Student: The target is a putative adenylate kinase from Euryarchaeota.

Target sequence: MMIALSGTPGTGKTSVARELQKRGVPVTYATDTVGPYRIGEDPDRDTDIIDDERWVSEFTPVNGIVEGHLTHLLPADRIIILRCHPSILKDRLKKRGYSEVKIQENIEAEILDVTLAEAFDIHDEEKLYEIDTTHMDIAECADKIEEIIRGTAQPSIGIVDWLISCGDML

Starting nanobody sequence: EVQLVESGGGLVQPGRSLTLSCAASGFTLSQQIMGWYRQAPGKQRELVAAIKFERTRYADSVKGRFTISRDNAKNSIYLQMNSLRPEDTALYYCARWGITFDSPERVWGQGTQVTVSS

Predicted starting complex, target first:
Amino acid sequence: MMIALSGTPGTGKTSVARELQKRGVPVTYATDTVGPYRIGEDPDRDTDIIDDERWVSEFTPVNGIVEGHLTHLLPADRIIILRCHPSILKDRLKKRGYSEVKIQENIEAEILDVTLAEAFDIHDEEKLYEIDTTHMDIAECADKIEEIIRGTAQPSIGIVDWLISCGDML
Amino acid sequence: EVQLVESGGGLVQPGRSLTLSCAASGFTLSQQIMGWYRQAPGKQRELVAAIKFERTRYADSVKGRFTISRDNAKNSIYLQMNSLRPEDTALYYCARWGITFDSPERVWGQGTQVTVSS
Repeated sequence: MMIALSGTPGTGKTSVARELQKRGVPVTYATDTVGPYRIGEDPDRDTDIIDDERWVSEFTPVNGIVEGHLTHLLPADRIIILRCHPSILKDRLKKRGYSEVKIQENIEAEILDVTLAEAFDIHDEEKLYEIDTTHMDIAECADKIEEIIRGTAQPSIGIVDWLISCGDML
Repeated sequence: EVQLVESGGGLVQPGRSLTLSCAASGFTLSQQIMGWYRQAPGKQRELVAAIKFERTRYADSVKGRFTISRDNAKNSIYLQMNSLRPEDTALYYCARWGITFDSPERVWGQGTQVTVSS
């Protein structure tokens, strides 16, 4: 069983994935798999350019969690999307040293539900699980993910509407 | 190559209507988050409207006046702008949202000018 753990950068994916790994859950980090697909870099946004379509089409299924902000595009059995309040996300991305342009792009993607919309385009709704991590510590989030792994959690989408509460940040 | 070409801008009187068009090439827009942005003189570029499939979102300043729509056969999106006001004066850009491994990416058109004045 392959379970995708996705979400905008800064929503806590990596921290939660590390906690799950400590609990004995197999974890694959997508960033460790992208090397063969690098086709250049964008110095204006300080990021690599990856052949995303080829990475998705050639990805060999693994057992356990696959963590990364594009993993919702993979043919996983369950798709977990972490959500985070855009103000908290902004502060976290600033601490990572992201440029103002890159921060704004990620904030807008979170406000516009881009990850969820992309997942919904590909997957049946019954595979989708959103978790709002805004007021949730790592251990609580990992507990909810383990319920999803065990199959005891209900699918859930539409649990936040940042456009209503944070639209002025666009 | 991915390209977005806006058209339909112009000079209009307050209270009138205008339709902007954005033709996409190099990708199928029906599977993407598409949107309209605007940049008024001396201001930051701001989102006006976004669309994916049947879902639409609008900035508060344009709700009830502007409508985004999509024509998959023409691989185009449109912005219907009703009850135009002087503060709607801006350069309007079509945009495509994509997600890359490291961050979201927006692809922009060249923009089309809308000027609302008597």

All structures and effects on binding here are computed predictions rather than measurements.

Is the nanobody mutant F101A a weaker or stronger partner for the target?

Tutor: Weaker, the prediction says. In the binder's CDR3, F101 nestles among target V34, I50, W55 and L70, while its backbone hydrogen bonds to target H69. With alanine, the binder cannot be placed reliably. Lost hydrophobic contact may contribute, but that does not establish that a ring is required. The start remains the running best.

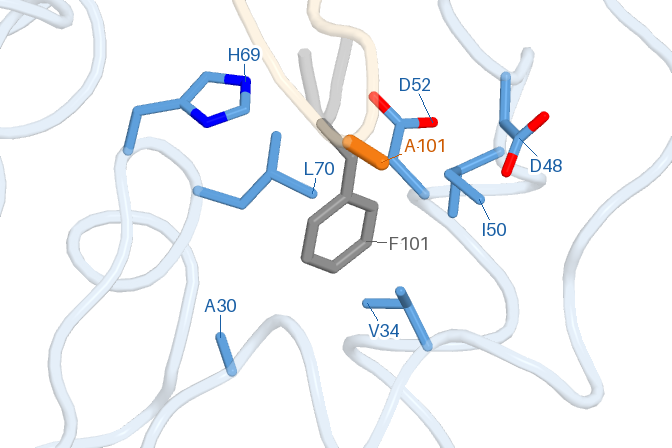
F101A beside target V34, I50, H69 and L70, with the old side chain gray, the new one orange and target residues blue. These views use one predicted model apiece and draw its polar contacts as dashes; the text counts only contacts that most of the models share.

Student: Is K52R/D102L worth synthesizing if my goal is tighter binding?

Tutor: No, it is predicted to bind worse. Binder K52 in CDR2 only grazes target A117, and D102 in CDR3 rests against target T47. The mutant has no dependable modelled arrangement, so contacts cannot tell us which substitution is responsible. Neither is kept.

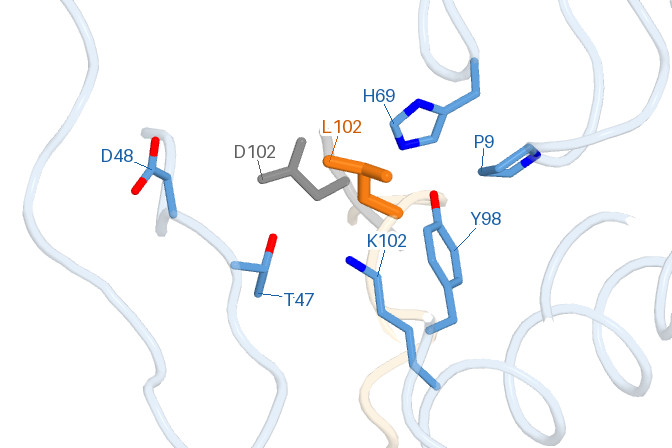
D102L laid onto the earlier design's pose, near target T47, D48, H69 and K102.

Student: Rank P104A against the running best: which binds more strongly?

Tutor: The mutant, by a large predicted margin. Proline at this CDR3 position lies against target helix residues E105, N106 and A109. Alanine keeps the N106 contact and adds a backbone hydrogen bond to it. Unlike proline, alanine has a backbone NH and no ring restricting it, which may let the loop settle better.

Elsewhere, binder K52 reaches target L112, binder F53 meets target A117, and binder W97 hydrogen bonds to target E108, although binder T100 loses its backbone bond to target H69. P104A becomes the running best.

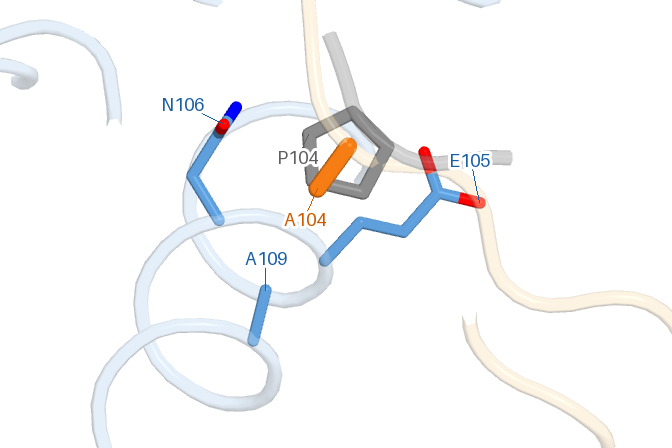
P104A beside target E105, N106 and A109.

Student: Would ordering T100Y give me a better binder than I have now?

Tutor: No, expect a far worse one. T100 in CDR3 only brushes target D52, H69 and L70, yet with tyrosine the binder's placement becomes uncertain. Perhaps a bulky ring does not fit here, since light contact need not mean spare room. Threonine stays.

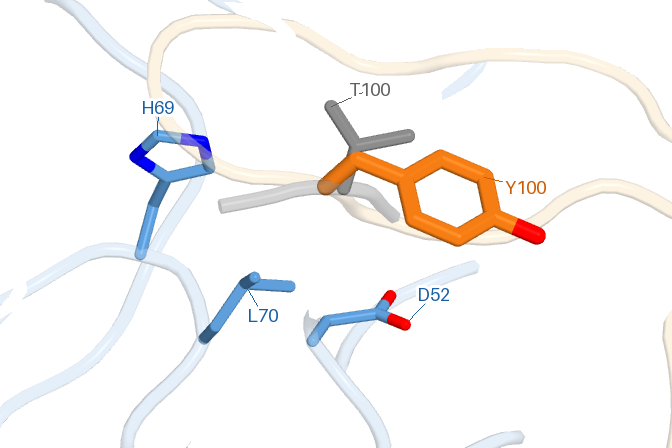
T100Y with target D52, H69 and L70.

Student: Choose one label for the binder substitutions I99Y/E105Y: beneficial, detrimental or neutral.

Tutor: Detrimental, and strongly so in the prediction. I99 in CDR3 fits among target H69, L70, H72, V114, T115 and E118. Tyrosine there hydrogen bonds to target H72 and E118 but leaves V114 and T115. Binder position 105, also in CDR3, goes from faint contact to leaning on target R45 and I49.

The whole binder shifts, separating its K52 from target L112 and breaking the hydrogen bond from its W97 to target E108. The new contacts apparently fail to compensate, and both substitutions are dropped.

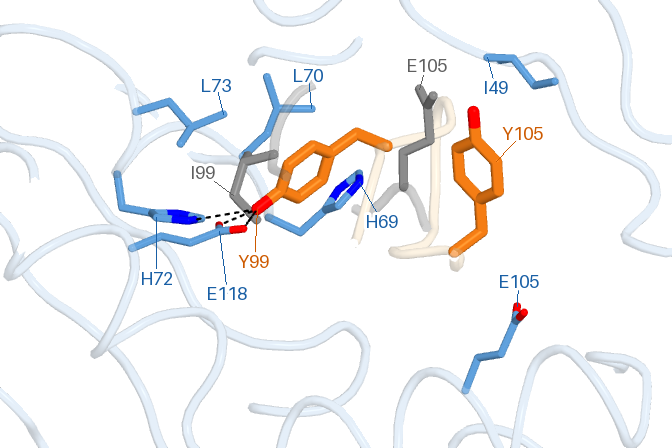
I99Y/E105Y with the old binder laid onto the new pose, near target I49, H69, L70, H72 and E118.

Student: Will the target be bound less tightly after I33V/R57Y?

Tutor: No, more tightly, as modelled. In CDR1, the shorter V33 keeps target L112 and V114 but lets go of A117. In CDR2, Y57 gives up arginine's hydrogen bond to the backbone of target L163, still touches L163 and G167, and adds L170. An aromatic ring plausibly suits those leucines, though the pair does not separate the two effects. Binder F53 also gains target L116, and binder R96 forms a salt bridge with target E118. Both substitutions join the running best.

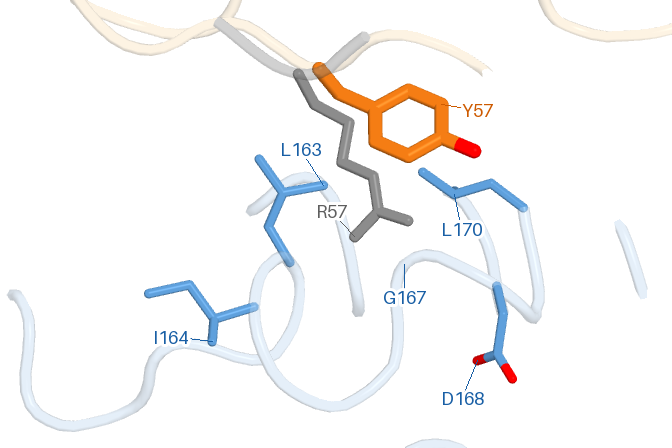
R57Y beside target L163, G167 and L170.

Student: Does Y57R/R106K make a weaker or stronger partner?

Tutor: Apparently neither; predicted binding is about the same. Restoring arginine at binder position 57 trades target L170 for a salt bridge with target D168. In CDR3, K106 loses arginine's packing against target E105 and E108 but preserves the E108 salt bridge. These exchanges may balance out. The running best keeps Y57 and R106.

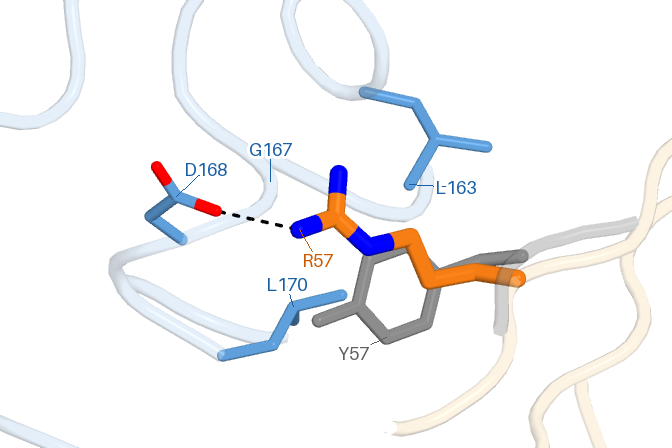
Y57R beside target L163, G167, D168 and L170.

Student: For tighter binding, is T100R/R106Y worth making?

Tutor: No, its computed binding is far worse. Binder R100 gains what threonine lacks, a salt bridge with target D52 and a hydrogen bond to the backbone of target I50. Binder Y106, however, replaces the salt bridge to target E108 with a hydrogen bond, and the bridge from binder R96 to target E118 disappears. Bulk at 100 or lost charge at 106 could be responsible. Neither carries forward.

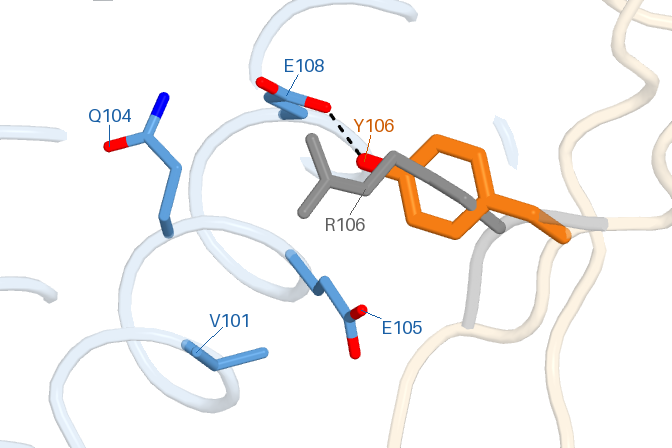
R106Y with target V101, Q104, E105 and E108.

Student: Which binds more strongly, F53M/R106F or the running best?

Tutor: The running best is predicted to be far stronger, so it stays. F53 in CDR2 spans target L116, A117 and F120, whereas methionine reaches only F120. Binder F106 still lies against target E105 and E108 but cannot form a salt bridge. Reduced hydrophobic coverage and an uncharged ring beside two glutamates may both hurt.

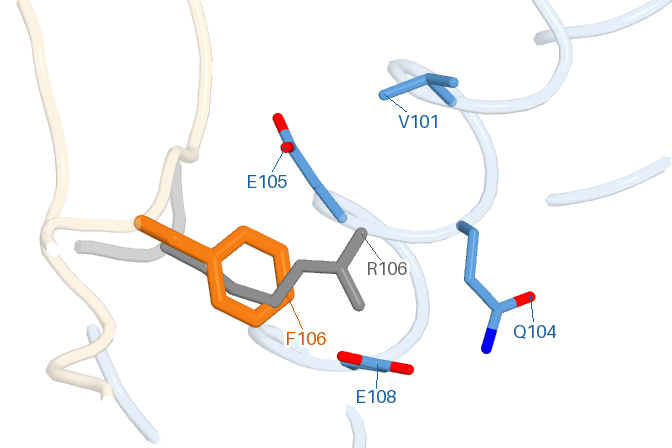
R106F with target V101, Q104, E105 and E108.

Student: Would I get a better binder by ordering Q31N/S103G?

Tutor: Yes, a better one is predicted. Q31 in CDR1 touches target F120 and D121, with a backbone hydrogen bond to D121. The shorter asparagine loses F120 but keeps that bond and adds a side-chain hydrogen bond to D121. Position 103 in CDR3 only skims the target, whether serine or glycine.

The added bond or glycine's backbone freedom may outweigh losses elsewhere, including binder F53's contact with target L116 and binder R96's salt bridge. Both substitutions enter the running best, with neither credited alone.

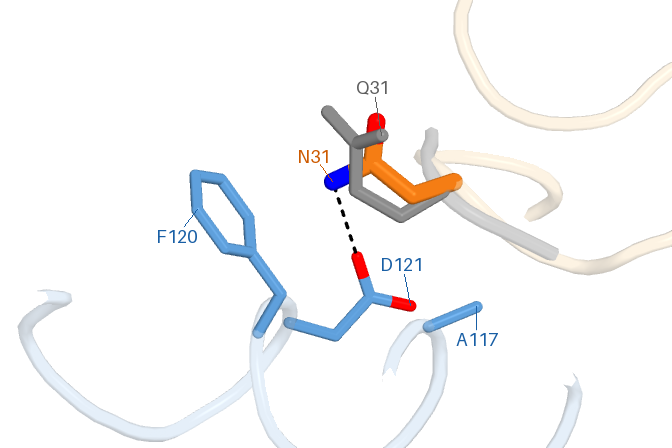
Q31N beside target A117, F120 and D121.

Student: Is R55Y/R106F beneficial, detrimental or neutral?

Tutor: Detrimental to predicted binding. R55 in CDR2 forms a salt bridge with target D161, while tyrosine finds no lasting contact. Binder R106 now pairs with both target E105 and E108, and phenylalanine keeps only the packing. Each substitution removes a positive charge facing acidic residues, a likely reason for the decline. Both arginines stay.

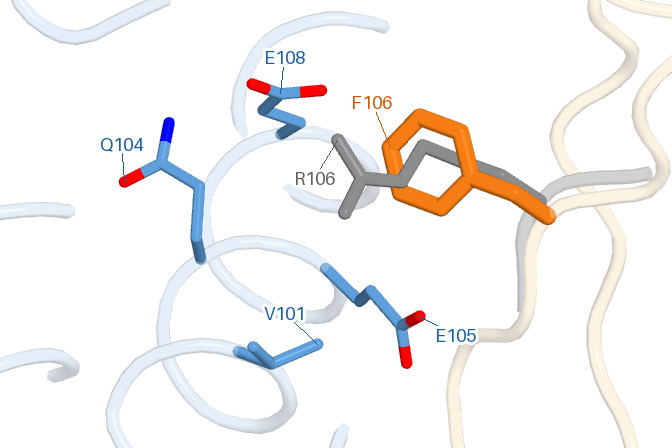
R106F near target V101, Q104, E105 and E108.

Student: Will F101Y/D102L loosen the hold on the target?

Tutor: No, the modelled hold is about equally tight. Binder Y101 retains target T31, V34 and I50 but loses A30, W55 and L70. Binder L102 forfeits aspartate's hydrogen bond to target T47 and salt bridge with target K102. The contacts do not explain why these losses cost so little. The running best is unchanged.

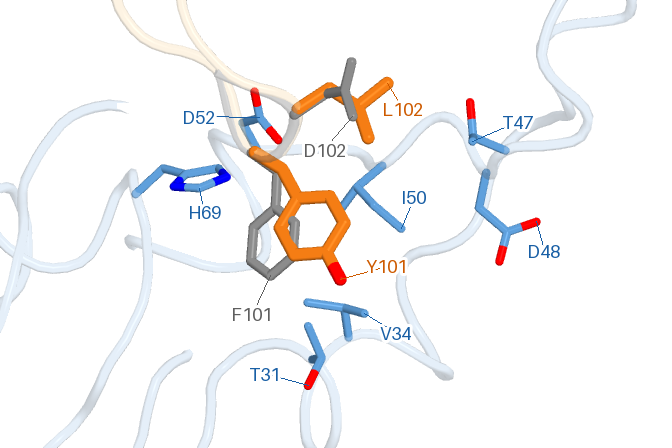
F101Y/D102L with target T31, V34, T47, I50 and D52.

Student: Is G98S/F101D a weaker or stronger partner?

Tutor: Neither, going by the prediction. In CDR3, S98 grazes target V114 and E118 just as glycine does. Binder D101 sheds most of the ring's contacts, keeping target I50 and a backbone hydrogen bond to target H69. So the ring is dispensable in this setting. Why alanine fares worse in the starting design is unclear, as the surrounding sequence also differs. Neither substitution is adopted.

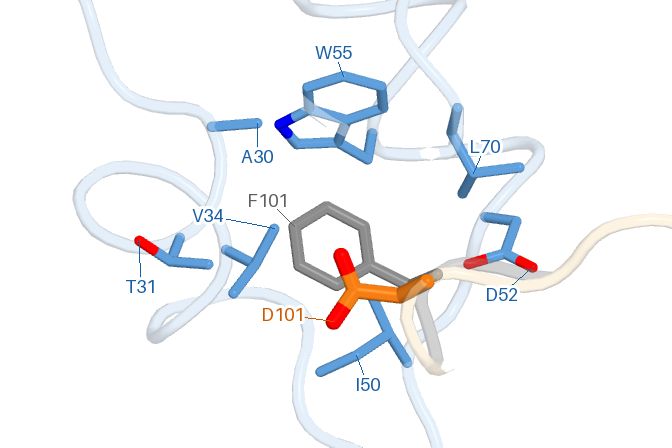
F101D among target A30, T31, V34, I50, W55 and L70.

Student: Is K52R/R106K worth synthesizing for tighter binding?

Tutor: Probably not; computed binding looks unchanged. Binder R52 loses lysine's contacts with target L112 and L163 but maintains the salt bridge to target D113. Binder K106 still pairs with target E108, though no longer with E105. Keeping the positive charges may be enough. The running best stands.

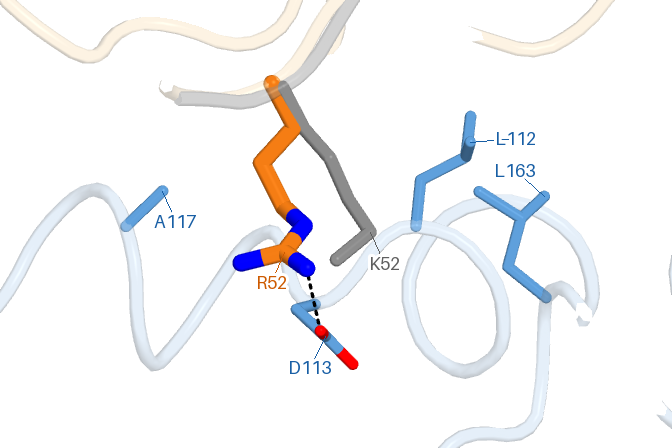
K52R beside target L112, D113, A117 and L163.

Student: How does W97V/I99M rank against the running best?

Tutor: They look equivalent in the prediction. W97 in CDR3 touches target E108, L112 and V114 and hydrogen bonds to E108, while valine meets just A109 and V114. Binder M99 loses target H69 and L70 but holds H72, V114 and E118, including the backbone bond to E118. Both replacements are hydrophobic and still cover V114, which may explain the tolerance. Neither is kept.

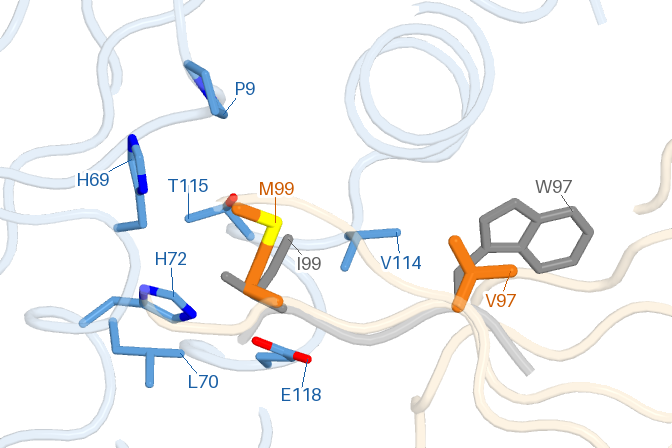
W97V/I99M with target H69, L70, H72, V114 and E118.

Student: Which design ranks highest overall?

Tutor: The one carrying Q31N/I33V/R57Y/S103G/P104A. It is predicted to bind far better than the start, and its interface is modelled with confidence.

Final sequence: EVQLVESGGGLVQPGRSLTLSCAASGFTLSNQVMGWYRQAPGKQRELVAAIKFERTYYADSVKGRFTISRDNAKNSIYLQMNSLRPEDTALYYCARWGITFDGAERVWGQGTQVTVSS

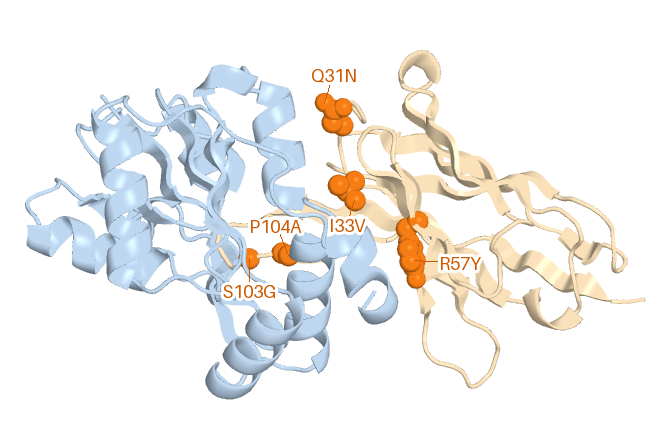
The whole final complex, with the target pale blue, the binder pale orange and side chains that differ from the start as orange spheres.

Student: What does this target want from a binder?

Tutor: The predictions favor hydrophobic contact supported by positive charges. Binder V33, W97 and I99 gather around target V114, binder F53 covers target A117 and F120, and binder Y57 lies against target L163 and L170. Binder F101 occupies the patch around target V34, I50 and W55. Several of these positions look adaptable, since paired mutants tolerate arginine at 57, valine at 97, methionine at 99, and tyrosine or aspartate at 101.

Binder positions 52, 55 and 106 appear to suit basic side chains, facing target D113, D161 and the E105 and E108 pair respectively. The predictions also favor alanine over proline at binder position 104, the only gain traced to a single substitution, along with V33 paired with Y57, and G103 paired with an N31 that hydrogen bonds to target D121.

In the binder, they argue against bulky residues at 100, alanine at 101 and the I99Y/E105Y pair. Aromatic residues at 106 also look best avoided: although always accompanied by another substitution, they rank lower each time, whereas mutants with lysine there hold level.